Designing a minibinder against a Bacillota DUF6504 protein

A methionine sits on a strand of the target, a DUF6504 domain-containing protein from a Bacillota bacterium, where both a helix and a strand of a 78-residue minibinder meet it.

Target sequence: MVEKIDEPVDVMAAFFGGRLVPRLFKWHGRRYAVKEVTSMWTDLEGQFRRYFYAVTTDAPNLYELVFSTKDLRWLLIKIYFD

Starting binder: MDDDDDDDDDDYIKEFIEEMLKEVIKILKEEGSINDEELREAFSEAKQMSAEIKKERSRGRVAMGSLKIDGFTFFLFI

Predicted complex (target, then binder):
């Protein structure tokens, strides 16, 4: 049901209204267009905030992404099947 | 040293920037209209972004580009 990925991804994101939201990501040669951010949350890793996004795309499944303010990088951390 | 470089990374960056522009236009149309001048500026900024990203990645760096249109800032993290 859930697969842990923890891999870097390339992302296009939009910043509007004080909020950064992913809109496209590329993983293993495939483009994913974000259709909906179904959940958004944050945590602290040391003194740096990370932003988490659960997204639906033009592919089946739910994708969980994280943006780290420490290194300004995105990871695909989990895929939820069903 | 130009457009005929066989580096797959250059093709990847170009394709992703083209995909980004399509998404930007879609977003701006949904929020309001985009005029011809704004479209031309977005295309020009994307070409500059493409060159900058290719340069940074050829040096082994993680690259970030941005463009600003109509109250949005769009970021590309590669």
């Amino acid at each position: 049901m859930v697969e842990k990925i923890d891999e870097p991804v390339d992302v296009m994101a939009a910043f509007f209204g004080g909020r950064l939201v992913p809109r496209l990501f590329k993983w293993h040669g495939r483009r994913y267009a974000v259709k909906e951010v179904t959940s958004m949350w944050t945590d602290l890793e040391g003194q740096f905030r990370r932003y988490f996004y659960a997204v639906t795309t033009d592919a089946p499944n739910l994708y969980e992404l994280v943006f780290s303010t420490k290194d300004l990088r995105w990871l695909l951390i989990k895929i939820y099947f069903d | 040293m130009d457009d005929d470089d066989d580096d797959d990374d250059d093709d990847y960056i170009k394709e992703f920037i083209e995909e980004m522009l399509k998404e930007v236009i879609k977003i701006l149309k949904e929020e309001g209209s985009i005029n011809d001048e704004e479209l031309r500026e977005a295309f020009s900024e994307a070409k500059q972004m493409s060159a900058e990203i290719k340069k940074e990645r050829s040096r082994g760096r993680v690259a970030m580009g941005s463009l600003k249109i109509d109250g949005f800032t769009f970021f590309l993290f590669i």

That methionine is M12. The binder's second strand pairs with target V11, A13 and F15 through backbone hydrogen bonds, while its first helix lies across M12, R23, L24 and K26. Every structure and binding effect here is inferred by computation rather than observed. Each mutant is made from, and compared with, the best binder so far, called the working design. Substitutions always refer to the binder.

Problem. What does I78H do at the binder's C-terminus?

Solution. It is predicted to diminish binding sharply. The isoleucine rests against target D10, whereas the histidine mutant cannot be placed reliably. A nonpolar side chain may suit the end of the strand better, but the contacts leave the cause open.

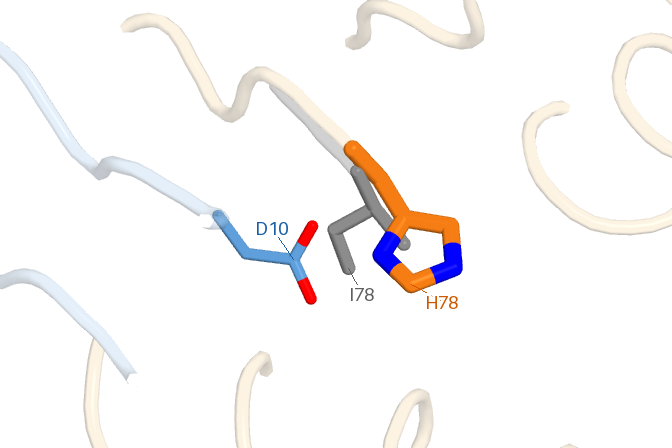
I78H near target D10, with the old side chain gray, the new one orange and target residues blue. These views use one predicted model apiece and draw its polar contacts as dashes; the description keeps to bonds found in a majority of the models.

Problem. How does F77K, in the second strand, fare?

Solution. The predicted loss is large. The phenylalanine nestles against target F67 and W74 while its backbone bonds to V11. Lysine yields no dependable model, plausibly because a charged chain suits this aromatic patch poorly.

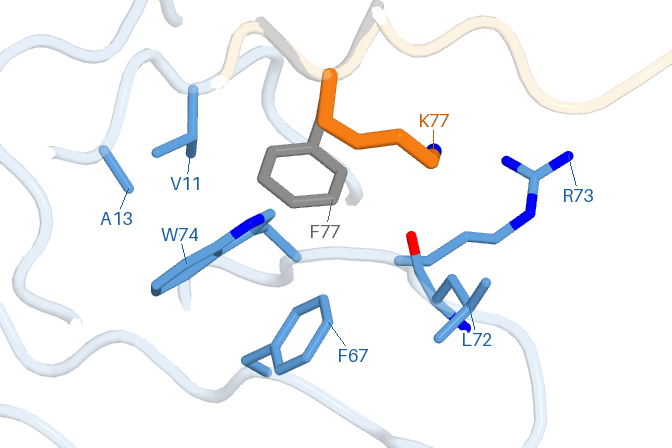
F77K with target V11, F67 and W74.

Problem. What follows from Y12K and E19Y in the first helix?

Solution. The mutant ranks far lower. Binder Y12 hydrogen-bonds to target D10 and leans on K26; lysine only grazes K26. Tyrosine at 19 trades a salt bridge with target K26 for contact with L24, still touching R31. Either lost polar link could matter.

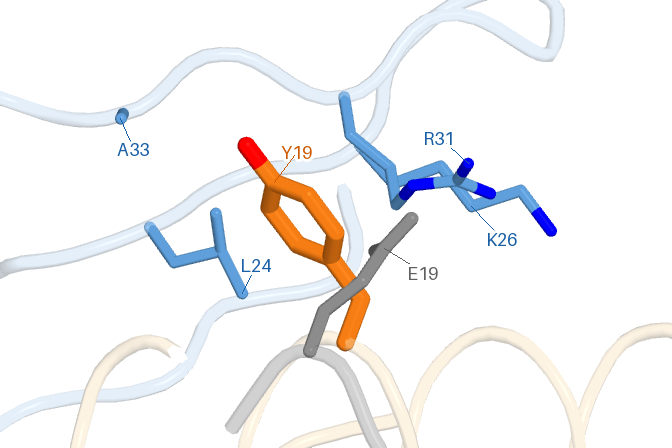
E19Y with target L24, K26 and R31.

Problem. How do F74R and F77W affect the second strand?

Solution. Together they underperform badly in silico. Binder F74 covers target A14 and binder F77 meets F67 and W74, but the mutant has no trustworthy placement. Charge on a nonpolar surface or an oversized ring could be responsible.

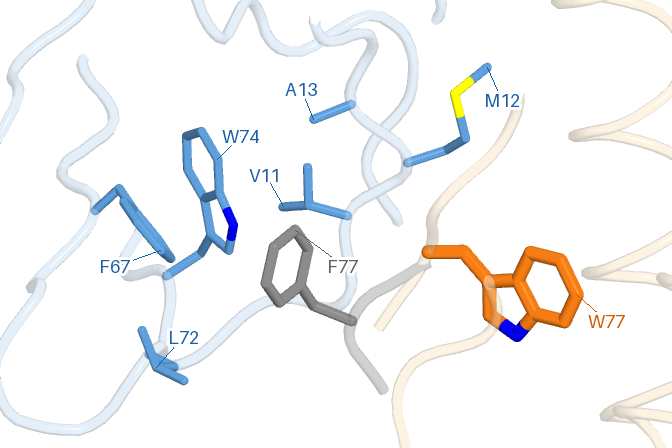
F77W, laid onto the earlier pose, with target V11, F67 and W74.

Problem. What about F72L, in the same strand?

Solution. The ranking holds about level, so the working design stays. Leucine touches target F16 as phenylalanine does, and binder I27 now reaches it too. Nonpolar contact seems sufficient here, without a ring.

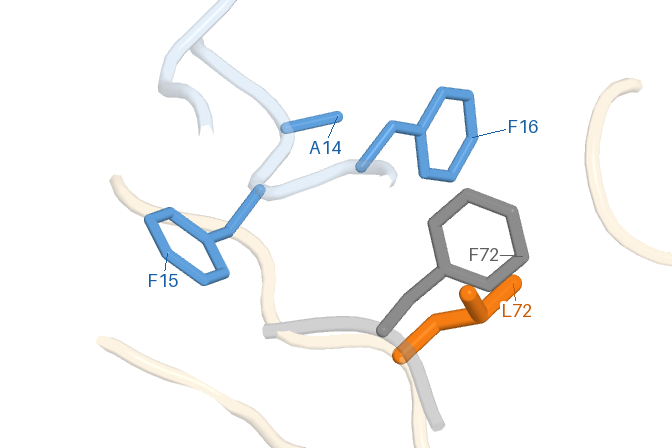
F72L beside target F16.

Problem. What is the effect of F16H in the first helix?

Solution. Predicted binding falls steeply. Binder F16 lies among target D10, V11, L24 and K26, and with histidine the complex cannot be modelled with confidence. The smaller, more polar ring probably fills this space poorly.

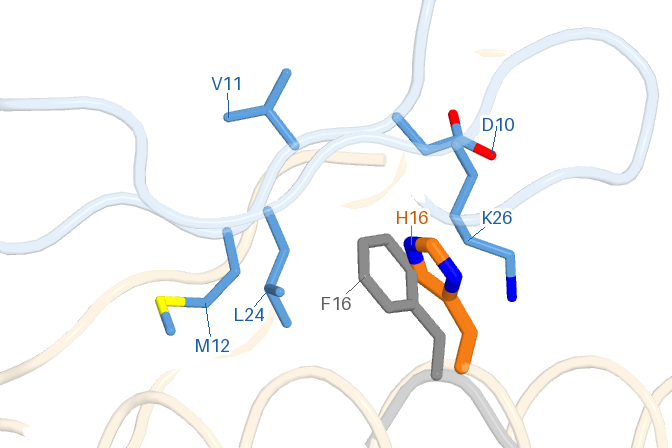
F16H, laid onto the earlier pose, with target D10, V11, L24 and K26.

Problem. How does the loop substitution V62K fare?

Solution. It is predicted to boost binding, and the mutant becomes the working design. Lysine, like valine, lies against target R73, despite their shared positive charge. Elsewhere, binder F16 gains contact with target M12, and binder E19 forms a salt bridge with R31. The benefit may therefore be indirect.

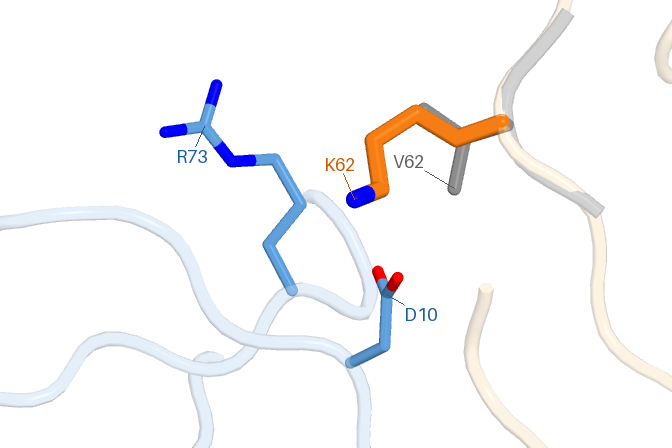
V62K with target D10 and R73.

Problem. What comes of E45Q, in the second helix, with F77Y?

Solution. The pair outperforms the working design in silico, and both are carried forward. Position 45 has no consistent target contact before or after. Tyrosine preserves the backbone bond to target V11 and the packing against F67 and W74. These unchanged contacts do not explain the gain, and neither substitution can be credited alone.

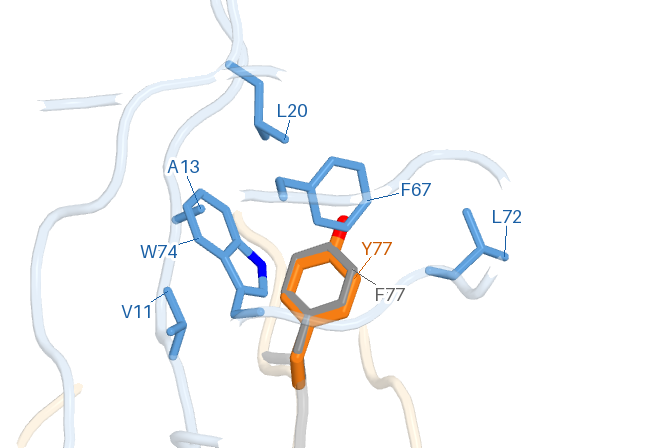
F77Y with target V11, F67 and W74.

Problem. What does L76F do in the second strand?

Solution. It ranks much lower. Both side chains touch target M12, but binder F16 now loses M12 and L24, and binder E23 no longer packs against R23. The ring may crowd the space where helix and strand converge.

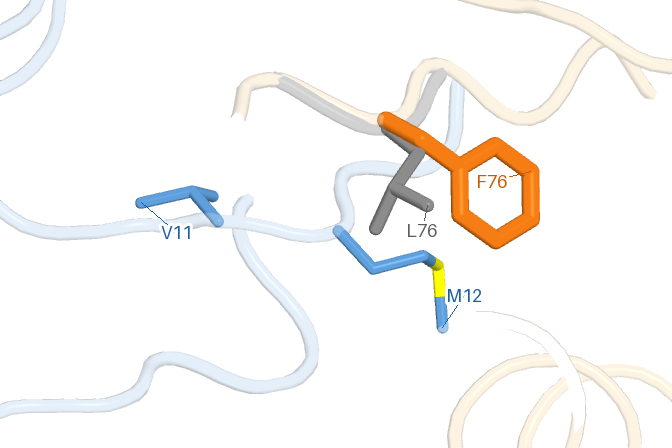
L76F with target V11 and M12.

Problem. How does F72W compare?

Solution. Predicted binding is essentially unchanged. Tryptophan keeps target F16 and also reaches A14, yet the extra surface brings no evident benefit. Phenylalanine stays.

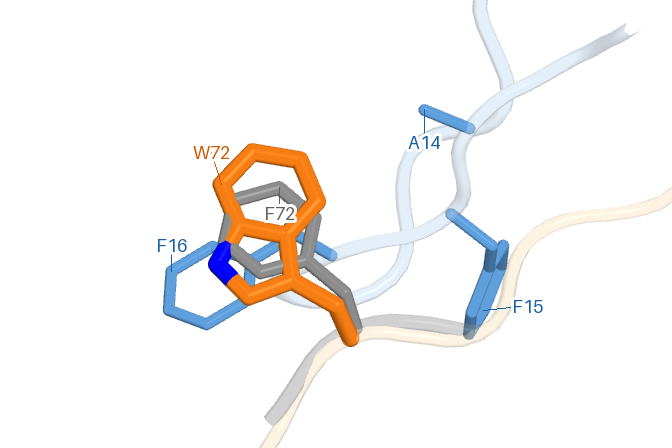
F72W with target A14 and F16.

Problem. What happens with E15K and I27Q in the first helix?

Solution. A large loss is predicted. Position 15 goes from brushing target K26 to lying against R31, while glutamine at 27 keeps little of isoleucine's contact with R23. Binder F16 also loses target K26. Added positive charge near a basic surface and weaker packing are both plausible causes.

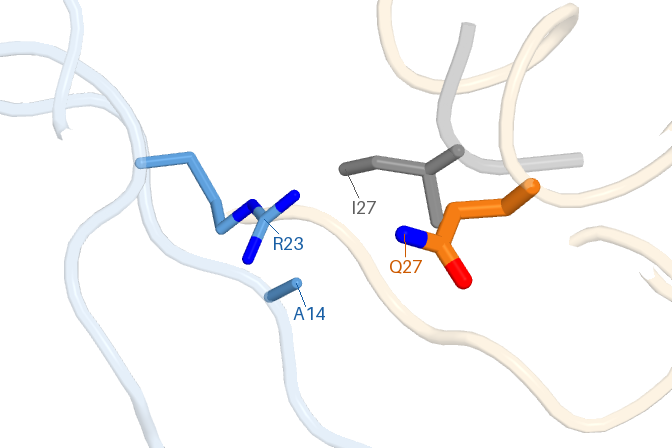
I27Q with target A14 and R23.

Problem. What results from E23Q with I27E in that helix?

Solution. The mutant ranks far below the working design. Glutamine at 23 keeps target M12, loses L24 and replaces the salt bridge to R23 with a hydrogen bond. Glutamate at 27 takes over the bridge, but the binder shifts and its E19 leaves target R31. Moving the charge along the helix apparently does not preserve the fit.

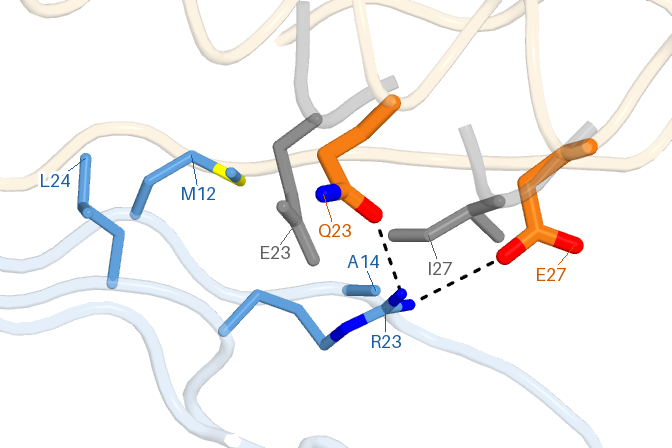
E23Q and I27E with target M12, R23 and L24.

Problem. How do E23W and E30D, also in the first helix, perform?

Solution. They are predicted to diminish binding greatly. Tryptophan lies on target R23 but gives up the salt bridge and the contacts with M12 and L24. Position 30 loses its faint touch on R23, and binder I27 also lets go. Losing glutamate 23 is a likely cause, though it is not isolated.

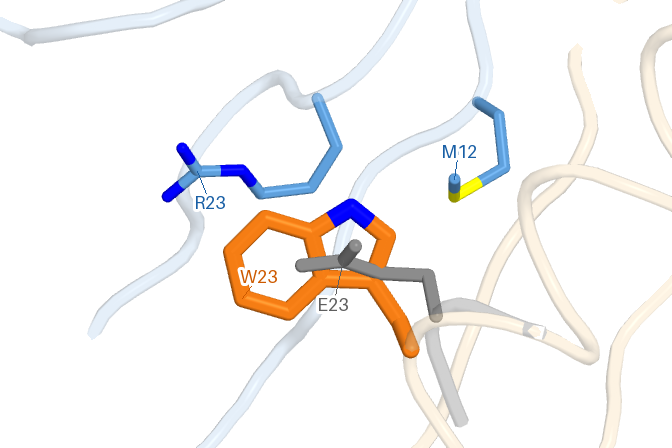
E23W with target M12 and R23, the old binder laid onto the new pose.

Problem. What does F75I do in the second strand?

Solution. It makes little predicted difference and is not kept. Isoleucine loses the ring's contacts with target F15 and L20 but retains the backbone bond to A13. Strand pairing may count for more here than side-chain reach.

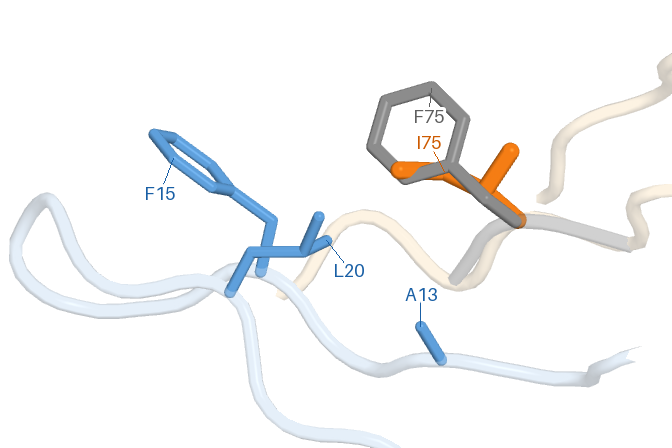
F75I with target A13, F15 and L20.

Problem. What is the effect of E19W in the first helix?

Solution. It ranks about the same, and glutamate stays. The salt bridge to target K26 disappears, while tryptophan spreads over L24, F25, R31 and Y32, perhaps compensating. The helix contacts lost with L76F are lost here too, so they alone cannot explain that mutant's fall.

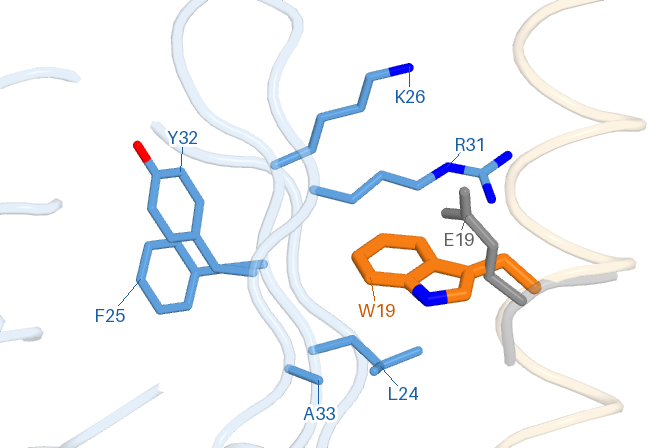
E19W with target L24, F25, K26, R31 and Y32.

Problem. How does F72W fare alongside its neighbor T73E?

Solution. The outcome is close to neutral, and neither is adopted. Tryptophan again touches target A14 and F16. Position 73 bonds to target F15 through its backbone, which glutamate does just as threonine does.

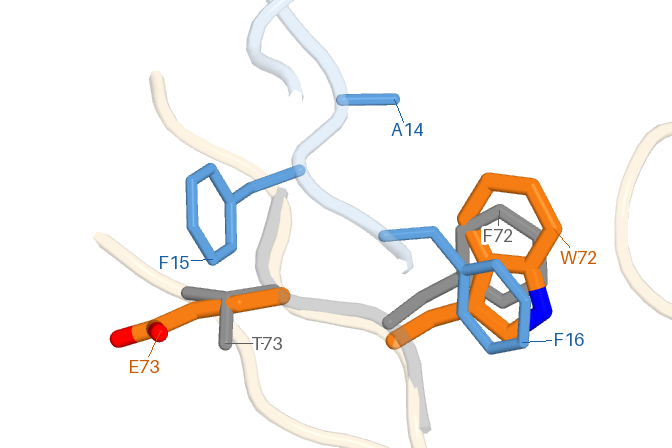
F72W and T73E with target A14, F15 and F16.

Problem. What about F72W with the loop substitution D70G?

Solution. The ranking scarcely moves, leaving the working design in place. Tryptophan covers target A14 and F16 as before, and neither aspartate nor glycine at 70 holds a lasting target contact.

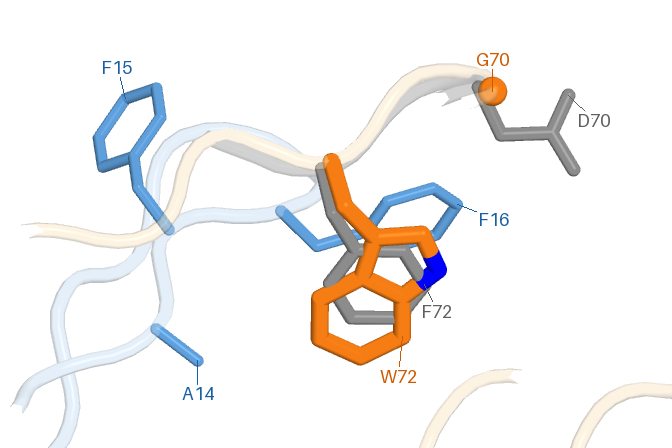
F72W and D70G with target A14, F15 and F16.

Problem. What follows from K62L with L76F?

Solution. The mutant underperforms heavily in silico. Leucine at 62 stays against target R73 without the like-charge pairing, and phenylalanine at 76 still touches M12. L76F alone gives a large predicted loss, so this says little about K62L.

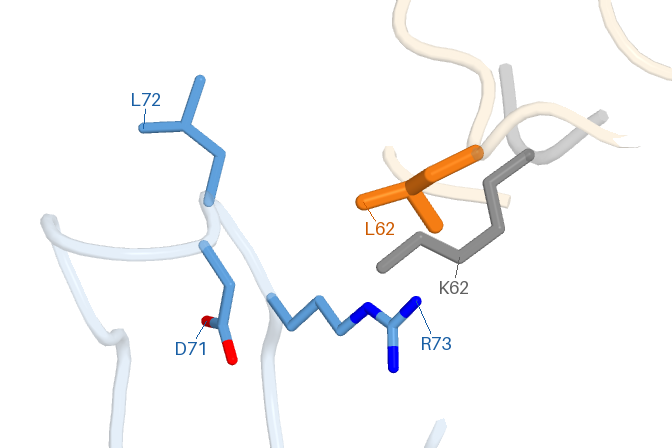
K62L with target D71, L72 and R73.

The best design carries E45Q, V62K and F77Y. It ranks far higher than the starting binder, and its interface is predicted with confidence.

Final binder: MDDDDDDDDDDYIKEFIEEMLKEVIKILKEEGSINDEELREAFSQAKQMSAEIKKERSRGRKAMGSLKIDGFTFFLYI

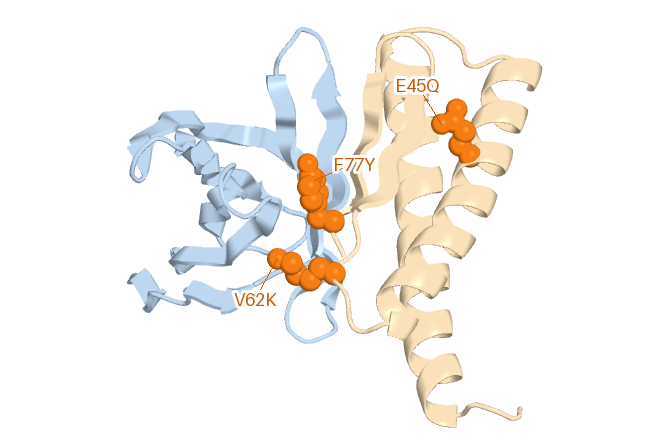
The final complex, with the target pale blue, the binder pale orange and side chains that differ from the start as orange spheres.

The predictions favor a binder strand paired with target V11, A13 and F15. Along it, they favor tyrosine or phenylalanine at binder position 77 against target F67 and W74, leucine at 76 against M12, and isoleucine at 78. In the helix, they favor phenylalanine at 16 and, on evidence from paired substitutions only, tyrosine at 12 by target D10, with glutamate at 23 and isoleucine at 27 against R23. Phenylalanine at 74 rests on similarly indirect evidence. Lysine is preferred to valine at 62, for uncertain reasons.

Binder positions 72 and 75 tolerate the other nonpolar residues tried, 73 accepts glutamate, and 19 takes glutamate or tryptophan. The predictions argue against lysine at 77, histidine at 16 or 78, phenylalanine at 76, and combinations that remove glutamate 23 from beside target R23.